# Antibody Fv replacements against brain chitinase and chia

The target is brain chitinase and chia from Eumetazoa, possibly a single domain of it: MKSFLRSVILLVTTVLMSNVSARNWREGDGGLVRWDFDCNFNRHDIQFMPSLPEQCGGVCIANRRCTHFTHSGGTCALKRNTGSSFREDSLSGHTCGFVLNRSGQPLP

The starting Fv, numbered sequentially along each chain (H: for heavy, L: for light): VH: DVHLQESGPGLVKPSQSLSLTCYVTGYSITNVKYLTWIRQFPGNKLEWMGYIASTGITRYNPSLKNRISITRDTSKNQFFLKLNSVTAEDTASYYCAAFIYRRGEYYDYWGQGTTLTVSS VL: QIVLTQSPAIMSASPGEKVTLTCSASSTESSVIMYWYQQKPGSSPKLWIYSNDELASGVPARFSGSGSGTSYSLTISSLEAEDGASYFCHQFSPDLQTFGGGTKLEIK

Modelled complex:
Amino acid sequence: MKSFLRSVILLVTTVLMSNVSARNWREGDGGLVRWDFDCNFNRHDIQFMPSLPEQCGGVCIANRRCTHFTHSGGTCALKRNTGSSFREDSLSGHTCGFVLNRSGQPLP
Amino acid sequence: DVHLQESGPGLVKPSQSLSLTCYVTGYSITNVKYLTWIRQFPGNKLEWMGYIASTGITRYNPSLKNRISITRDTSKNQFFLKLNSVTAEDTASYYCAAFIYRRGEYYDYWGQGTTLTVSS
Amino acid sequence: QIVLTQSPAIMSASPGEKVTLTCSASSTESSVIMYWYQQKPGSSPKLWIYSNDELASGVPARFSGSGSGTSYSLTISSLEAEDGASYFCHQFSPDLQTFGGGTKLEIK
């Protein structure tokens, strides 16, 4: 049973934050990853790994320093940003995502 | 244990093609992230030649891209280098290498190298 | 194309000394992810440091990597006789990989 008061408090907090336009992130990797099509994170690369698009989240999870990723052209770009905000761009042919509960979540 | 061994002719005449085979044991090359060829010139300078990735995608050094081909045969657990139109400047030791990412760590395995001399 | 410059080409040091090997990159426009290789005479190169500062498996803790932008270093906190070798820096990107010219570290 949802706590209605907790839901209202979270909704108010979420509404204040979500008045900024935000991407509708998809679930991946057993719920550990949020990702989407036509998106790209710039900079902060720590490693490049070959993968299928759907594998890139798992590759990021396996590297404990990886907080987020972009996939294009058969390459998974693993990234780390633990203290700064970051934002994705819309970019056709790219997928991007981030690992929940690691520091650094994307801004809307 | 992962083991790599190069095999090739040792001597090739100018304008001919070089063909090398890398024999891999102890690990399936299907799972190797980068199957790579690197050469070392007299004077010890290293040059990355190219790779075939686990996805099957190839990438080559731009200085070689019109002369080089890297392929693999996963059923034989082998991968190959072909370098066309060789000159004396291609005289070097040639290494195959496998780059593997597992358990959060990055591992490299190299053959012992094979010397190729281009001479008439 | 990114050119990696290592100077000096030959360096001598005694056991117990702190040694720093440097690698300069010609450009800052793309993220440079620096790798270091150790090579002993008659042997193939071995990965020593990856992703700028991660030690490869089996590398002694006296080694460390650092750097950003155009300046990268491999440091040995207390030199041991077995550390005599050539050390090569290597930048990796999906489209372009280059090696530095190497520094030969000789033990006095």

All structures here are predicted, and every statement about binding is computed from them rather than measured.

## Threonine in place of H:Ser54 and asparagine in place of H:Ile57

This candidate is predicted to bind much more weakly than the starting design. Both residues sit in CDR-H2, where H:Ser54 grazes the target's Pro50 and H:Ile57 lies lightly against its Gly73 and Gly74. With both replaced, the model cannot place the antibody reliably. Such faint contacts hardly explain the drop, and neither replacement can be blamed alone.

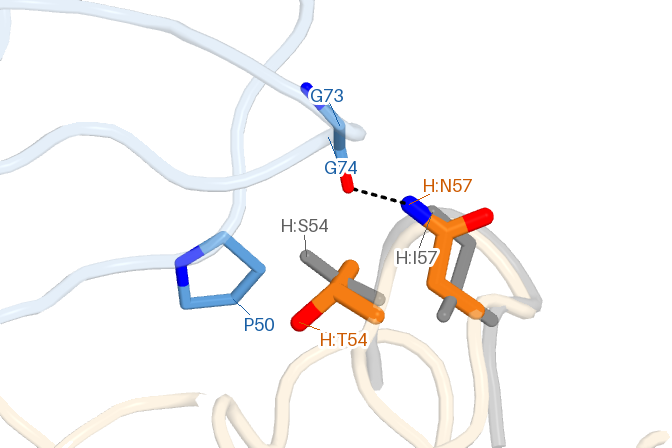
Threonine in place of H:Ser54 and asparagine in place of H:Ile57, with old side chains in gray, new ones in orange and the target's Pro50, Gly73 and Gly74 in blue. Here and below, any dashes link polar atoms that lie close in one sampled model; only those that persist from model to model count as bonds in the text.

## Leucine in place of H:Tyr106 and histidine in place of L:Phe92

Predicted affinity stays about the same with this pair. In CDR-H3, the tyrosine brushes the target's Gln47 and Met49, while leucine finds no lasting contact. In CDR-L3, histidine only skims the target's Phe48, which phenylalanine packs against.

The pose also moves. H:Lys33, H:Tyr34 and H:Thr55 stop packing on the target's Pro50, but H:Tyr51 takes up that contact, H:Thr55 hydrogen-bonds to the proline's backbone, and H:Tyr34 reaches the target's Met49. These gains may offset the losses. The starting design remains the running best.

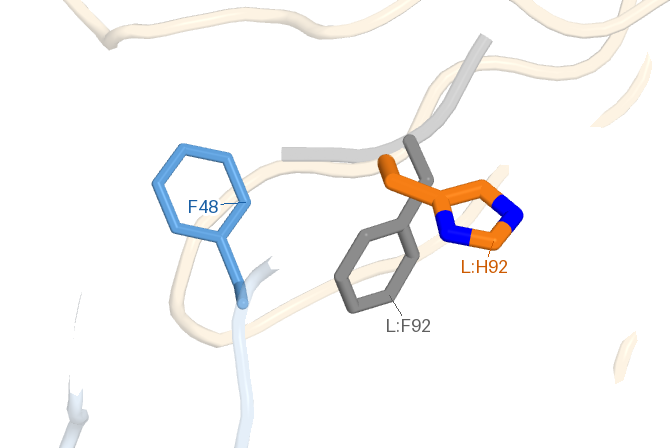
Histidine in place of L:Phe92, beside the target's Phe48.

## Arginine in place of L:Ser51

Arginine here is expected to hurt badly. This CDR-L2 serine hydrogen-bonds to the backbone of the target's Ile46, and the candidate has no dependable bound structure. A long, positive side chain probably cannot reproduce that short-range bond, and it may be repelled by the target's nearby Arg65.

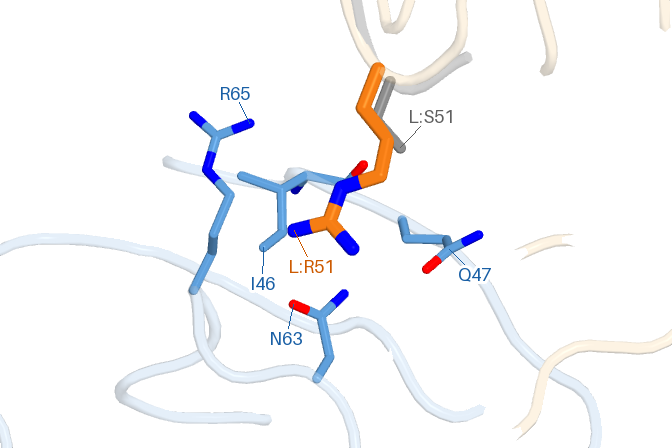
Arginine in place of L:Ser51, laid onto the earlier pose with the target's Ile46, Gln47, Asn63 and Arg65.

## Lysine in place of H:Ser54

With lysine, predicted affinity decreases sharply. The serine's light touch on the target's Pro50 gives way to an uncertain docking. Both candidates that enlarge this residue fare poorly, which hints at a need for a small side chain, though only this one tests the position alone.

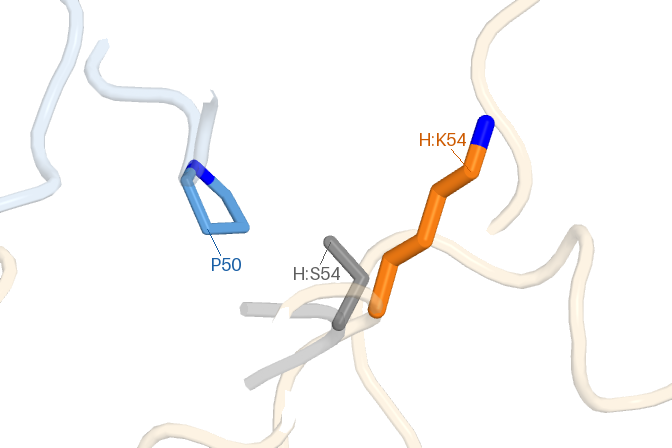
Lysine in place of H:Ser54, near the target's Pro50.

## Lysine in place of L:Ile33

The Fv is predicted to bind far more weakly with this replacement. The CDR-L1 isoleucine lies along the target's Asp45, Ile46, Gln47 and Phe48, whereas lysine yields no trustworthy complex. Despite the neighboring aspartate, this spot seems to suit nonpolar packing better than a partly buried charge.

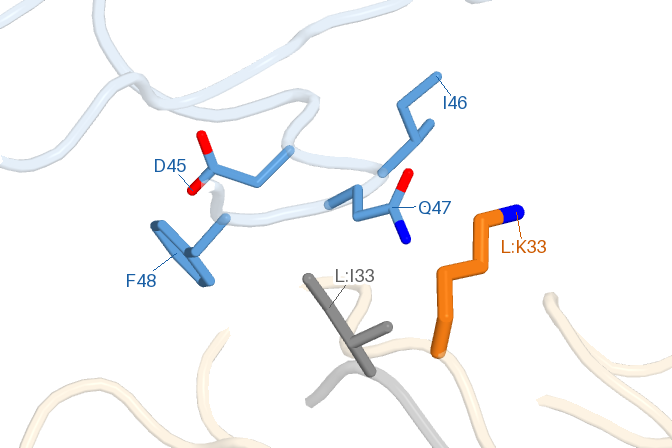
Lysine in place of L:Ile33, laid onto the earlier pose with the target's Asp45, Ile46, Gln47 and Phe48.

## Serine in place of H:Thr55

This replacement brings a large decrease in predicted affinity. The CDR-H2 threonine rests on the target's Pro50 and Ser51, and with serine the binding mode is unresolved. Serine keeps the hydroxyl but lacks the methyl group, so the methyl may matter for packing or for holding the loop's shape.

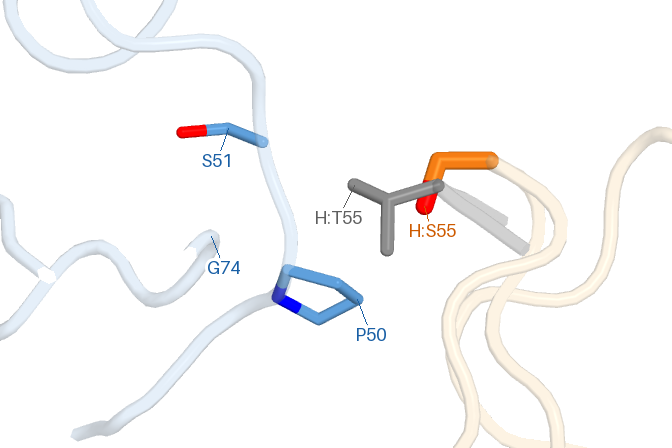
Serine in place of H:Thr55, with the target's Pro50, Ser51 and Gly74.

## Lysine in place of H:Gly104

Lysine at this CDR-H3 position is expected to hurt a great deal. Glycine just reaches the target's Ala62, and the lysine candidate settles into no convincing pose. That slight contact explains little, but a positive charge may be unwelcome near the target's Arg64 and Arg65. The starting design is still the running best.

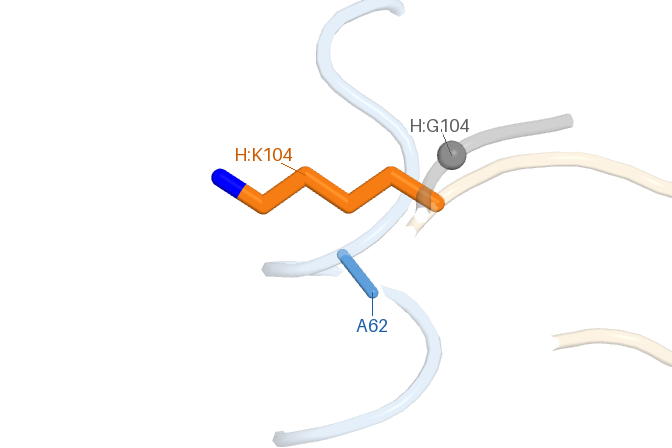
Lysine in place of H:Gly104, near the target's Ala62.

## Tyrosine in place of L:Asn52

The tyrosine candidate is predicted to bind more tightly. Asparagine at this CDR-L2 position has no consistent partner, while tyrosine hydrogen-bonds to the backbone of the target's Asp45 and packs against its Ile46. The longer side chain apparently bridges a gap, offering both a nonpolar ring and a polar tip. Elsewhere, H:Tyr101 gains packing on the target's Val59. This becomes the running best.

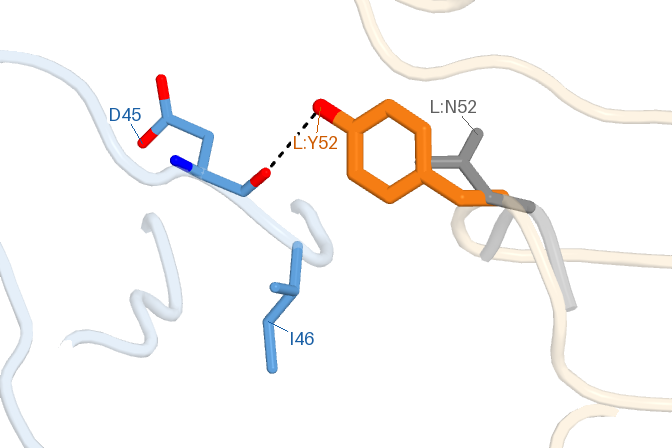
Tyrosine in place of L:Asn52, with the target's Asp45 and Ile46.

## Serine in place of L:Asp53 and leucine in place of L:Pro94

Together these are expected to hurt severely. L:Asp53 in CDR-L2 forms a salt bridge with the target's Arg65, and L:Pro94 in CDR-L3 sits against its Phe48 and Thr75. The candidate cannot be docked with confidence. Losing the charge, losing proline's rigidity, or both could be responsible, and neither replacement is kept.

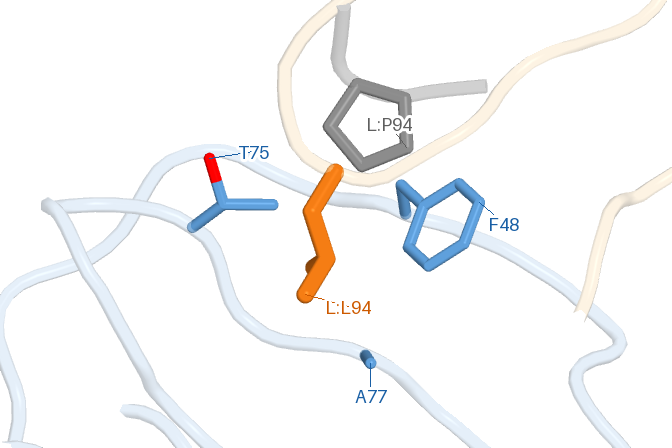
Leucine in place of L:Pro94, with the target's Phe48, Thr75 and Ala77.

## Valine in place of L:Ile33

Predicted affinity increases with valine. It keeps isoleucine's packing on the target's Asp45, Ile46 and Phe48 and gives up Gln47, while L:Ser51 now packs on Ile46 too. A side chain one carbon shorter may let the light chain settle closer. Given the lysine result, compact and nonpolar looks like the preference here. Valine joins L:Tyr52 in the running best.

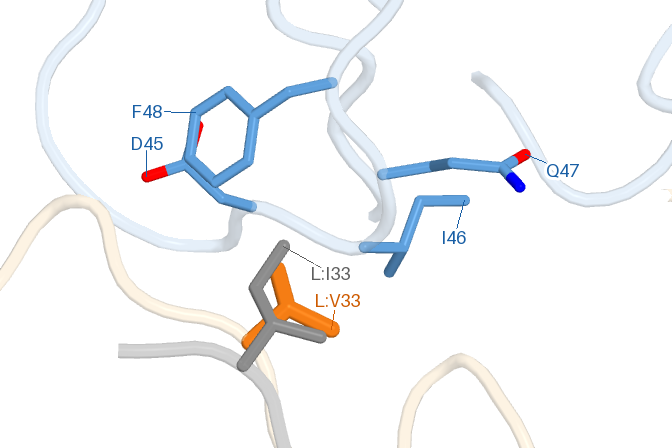
Valine in place of L:Ile33, with the target's Asp45, Ile46, Gln47 and Phe48.

## Serine in place of L:Asp53 and glycine in place of L:Phe92

This pair is predicted to bind much more weakly than the running best. Serine loses the salt bridge to the target's Arg65, and glycine leaves only a trace of the contact with its Phe48. H:Tyr101 also loses its packing and backbone hydrogen bond at the target's Val59, although L:Tyr52 packs more steadily on its Ile46. Both candidates lacking L:Asp53 do badly, which suggests that the salt bridge matters, but each carries a second replacement.

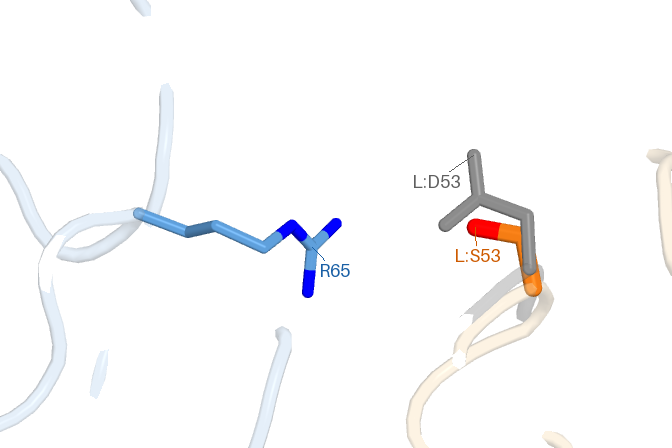
Serine in place of L:Asp53, near the target's Arg65.

## Isoleucine in place of H:Gly104

Here predicted affinity decreases steeply. Glycine grazes the target's Ala62 and Asn63, and isoleucine, for all its bulk, grazes only Ala62. H:Tyr101 again loses both its packing and its hydrogen bond at the target's Val59. The branched, nonpolar side chain may disturb CDR-H3 while offering nothing in return.

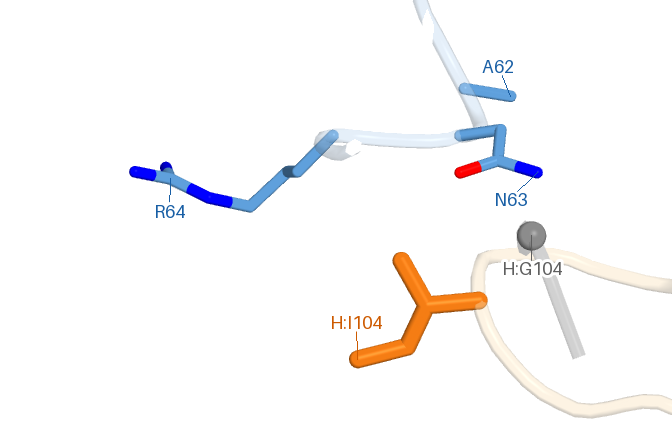
Isoleucine in place of H:Gly104, with the target's Ala62, Asn63 and Arg64.

## Tryptophan in place of both H:Tyr34 and H:Tyr101

The double replacement is expected to help. In CDR-H1, H:Tyr34 packs on the target's Pro50 and hydrogen-bonds to the backbone of its Phe48, while tryptophan drops the bond and covers Phe48, Met49 and Pro50. In CDR-H3, H:Trp101 keeps the target's Met49 and trades the packing and hydrogen bond at Val59 for packing on Gln47 and Asn63.

Broader rings around Met49 appear to outweigh the lost hydrogen bonds, though the share due to each tryptophan is unknown. Both enter the running best.

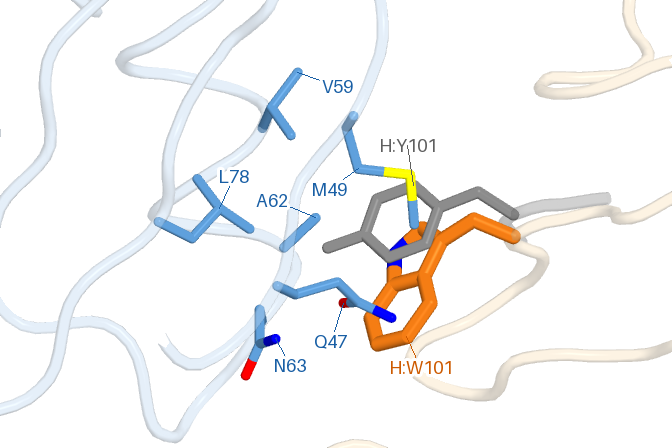
Tryptophan in place of H:Tyr101, with the target's Gln47, Met49, Val59, Ala62, Asn63 and Leu78.

## Aspartate in place of L:Ser30

Aspartate leaves predicted affinity essentially unchanged. Neither side chain at this CDR-L1 position holds a contact with the target, which probably explains the tolerance. L:Tyr52 packs more consistently on the target's Ile46, without evident benefit, and the serine stays.

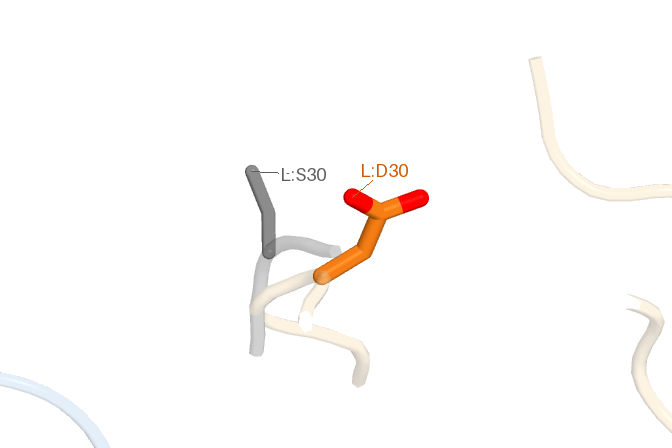
Aspartate in place of L:Ser30, with no target residue close enough to draw.

## Aspartate in place of H:Gly104

This candidate is predicted to bind about as tightly as the running best. Where glycine only skims the target's Ala62, aspartate packs on its Arg64, forms a salt bridge with it and hydrogen-bonds to its backbone. L:Glu54 also pairs with that arginine, and H:Trp101 bonds to the backbone of Ala62.

The charge match may be why aspartate is tolerated where lysine and isoleucine are not. The new bonds may only repay the cost of shedding water and losing glycine's flexibility. Glycine is retained.

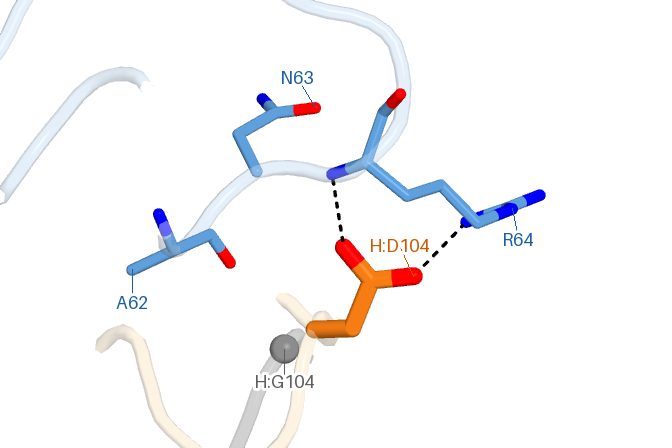
Aspartate in place of H:Gly104, with the target's Ala62, Asn63 and Arg64.

## Aspartate in place of both H:Gly104 and L:Ser30

Combining the two is expected neither to help nor to hurt. H:Asp104 makes the same contacts with the target's Arg64, and H:Trp101 again bonds to the backbone of its Ala62. L:Asp30 comes just within reach of the target's Arg43, probably too loosely to matter. The running best is unchanged.

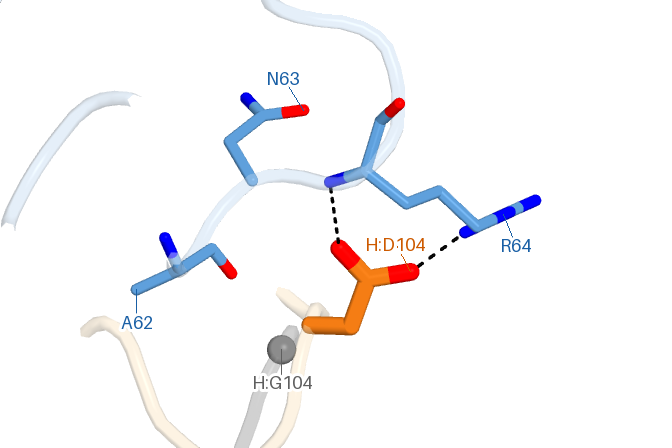
Aspartate in place of H:Gly104 in the paired candidate, with the target's Ala62, Asn63 and Arg64.

## Phenylalanine in place of H:Tyr106

With phenylalanine, the Fv is predicted to bind more weakly. Both rings pack on the target's Met49, and L:Tyr52 even firms up against its Ile46, so the contacts do not explain the loss. Leucine is tolerated here alongside L:His92 in the starting design, so the hydroxyl cannot be called essential in every setting. The tyrosine stays.

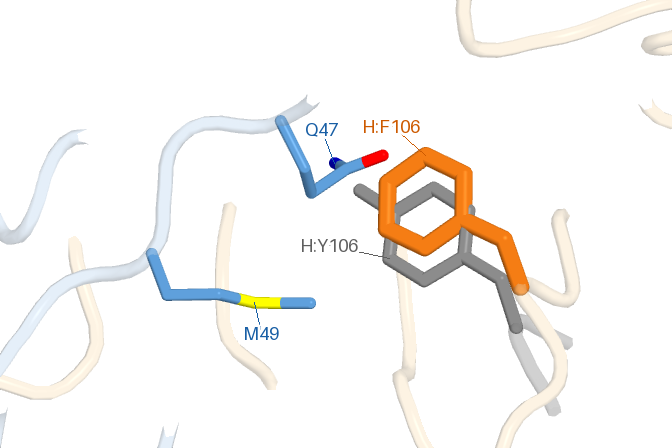
Phenylalanine in place of H:Tyr106, with the target's Gln47 and Met49.

## The final design and what this target wants

The best design overall carries H:Trp34, H:Trp101, L:Val33 and L:Tyr52. It has a confidently modelled interface and is predicted to bind much more tightly than the start.

Its sequences are: VH: DVHLQESGPGLVKPSQSLSLTCYVTGYSITNVKWLTWIRQFPGNKLEWMGYIASTGITRYNPSLKNRISITRDTSKNQFFLKLNSVTAEDTASYYCAAFIWRRGEYYDYWGQGTTLTVSS VL: QIVLTQSPAIMSASPGEKVTLTCSASSTESSVVMYWYQQKPGSSPKLWIYSYDELASGVPARFSGSGSGTSYSLTISSLEAEDGASYFCHQFSPDLQTFGGGTKLEIK

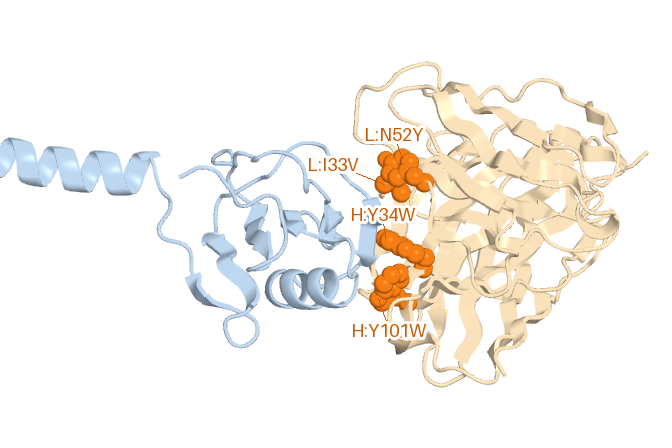
The whole final complex, with the target in pale blue, the binder in pale orange and the side chains that differ from the start as orange spheres.

The predictions favor broad aromatic and nonpolar coverage of the target's Phe48, Met49 and Pro50. The tryptophans at H:34 and H:101, tested only together, flank Met49 with support from H:Tyr106. H:Lys33, H:Ala53 and H:Thr55 surround Pro50, while L:Phe92 and L:Pro94 meet Phe48.

Along the target's Asp45 and Ile46, they favor a compact nonpolar residue at L:33, a small hydrogen-bonding one at L:51 and a far-reaching tyrosine at L:52. The acidic L:Asp53 and L:Glu54 pair with the target's Arg65 and look worth keeping, although neither is tested alone. Extra acids at H:104 or L:30 bring no predicted gain.

The models argue against positive side chains at L:33, L:51, H:54 and H:104, against isoleucine at H:104, and against trimming H:Thr55 to serine or H:Tyr106 to phenylalanine.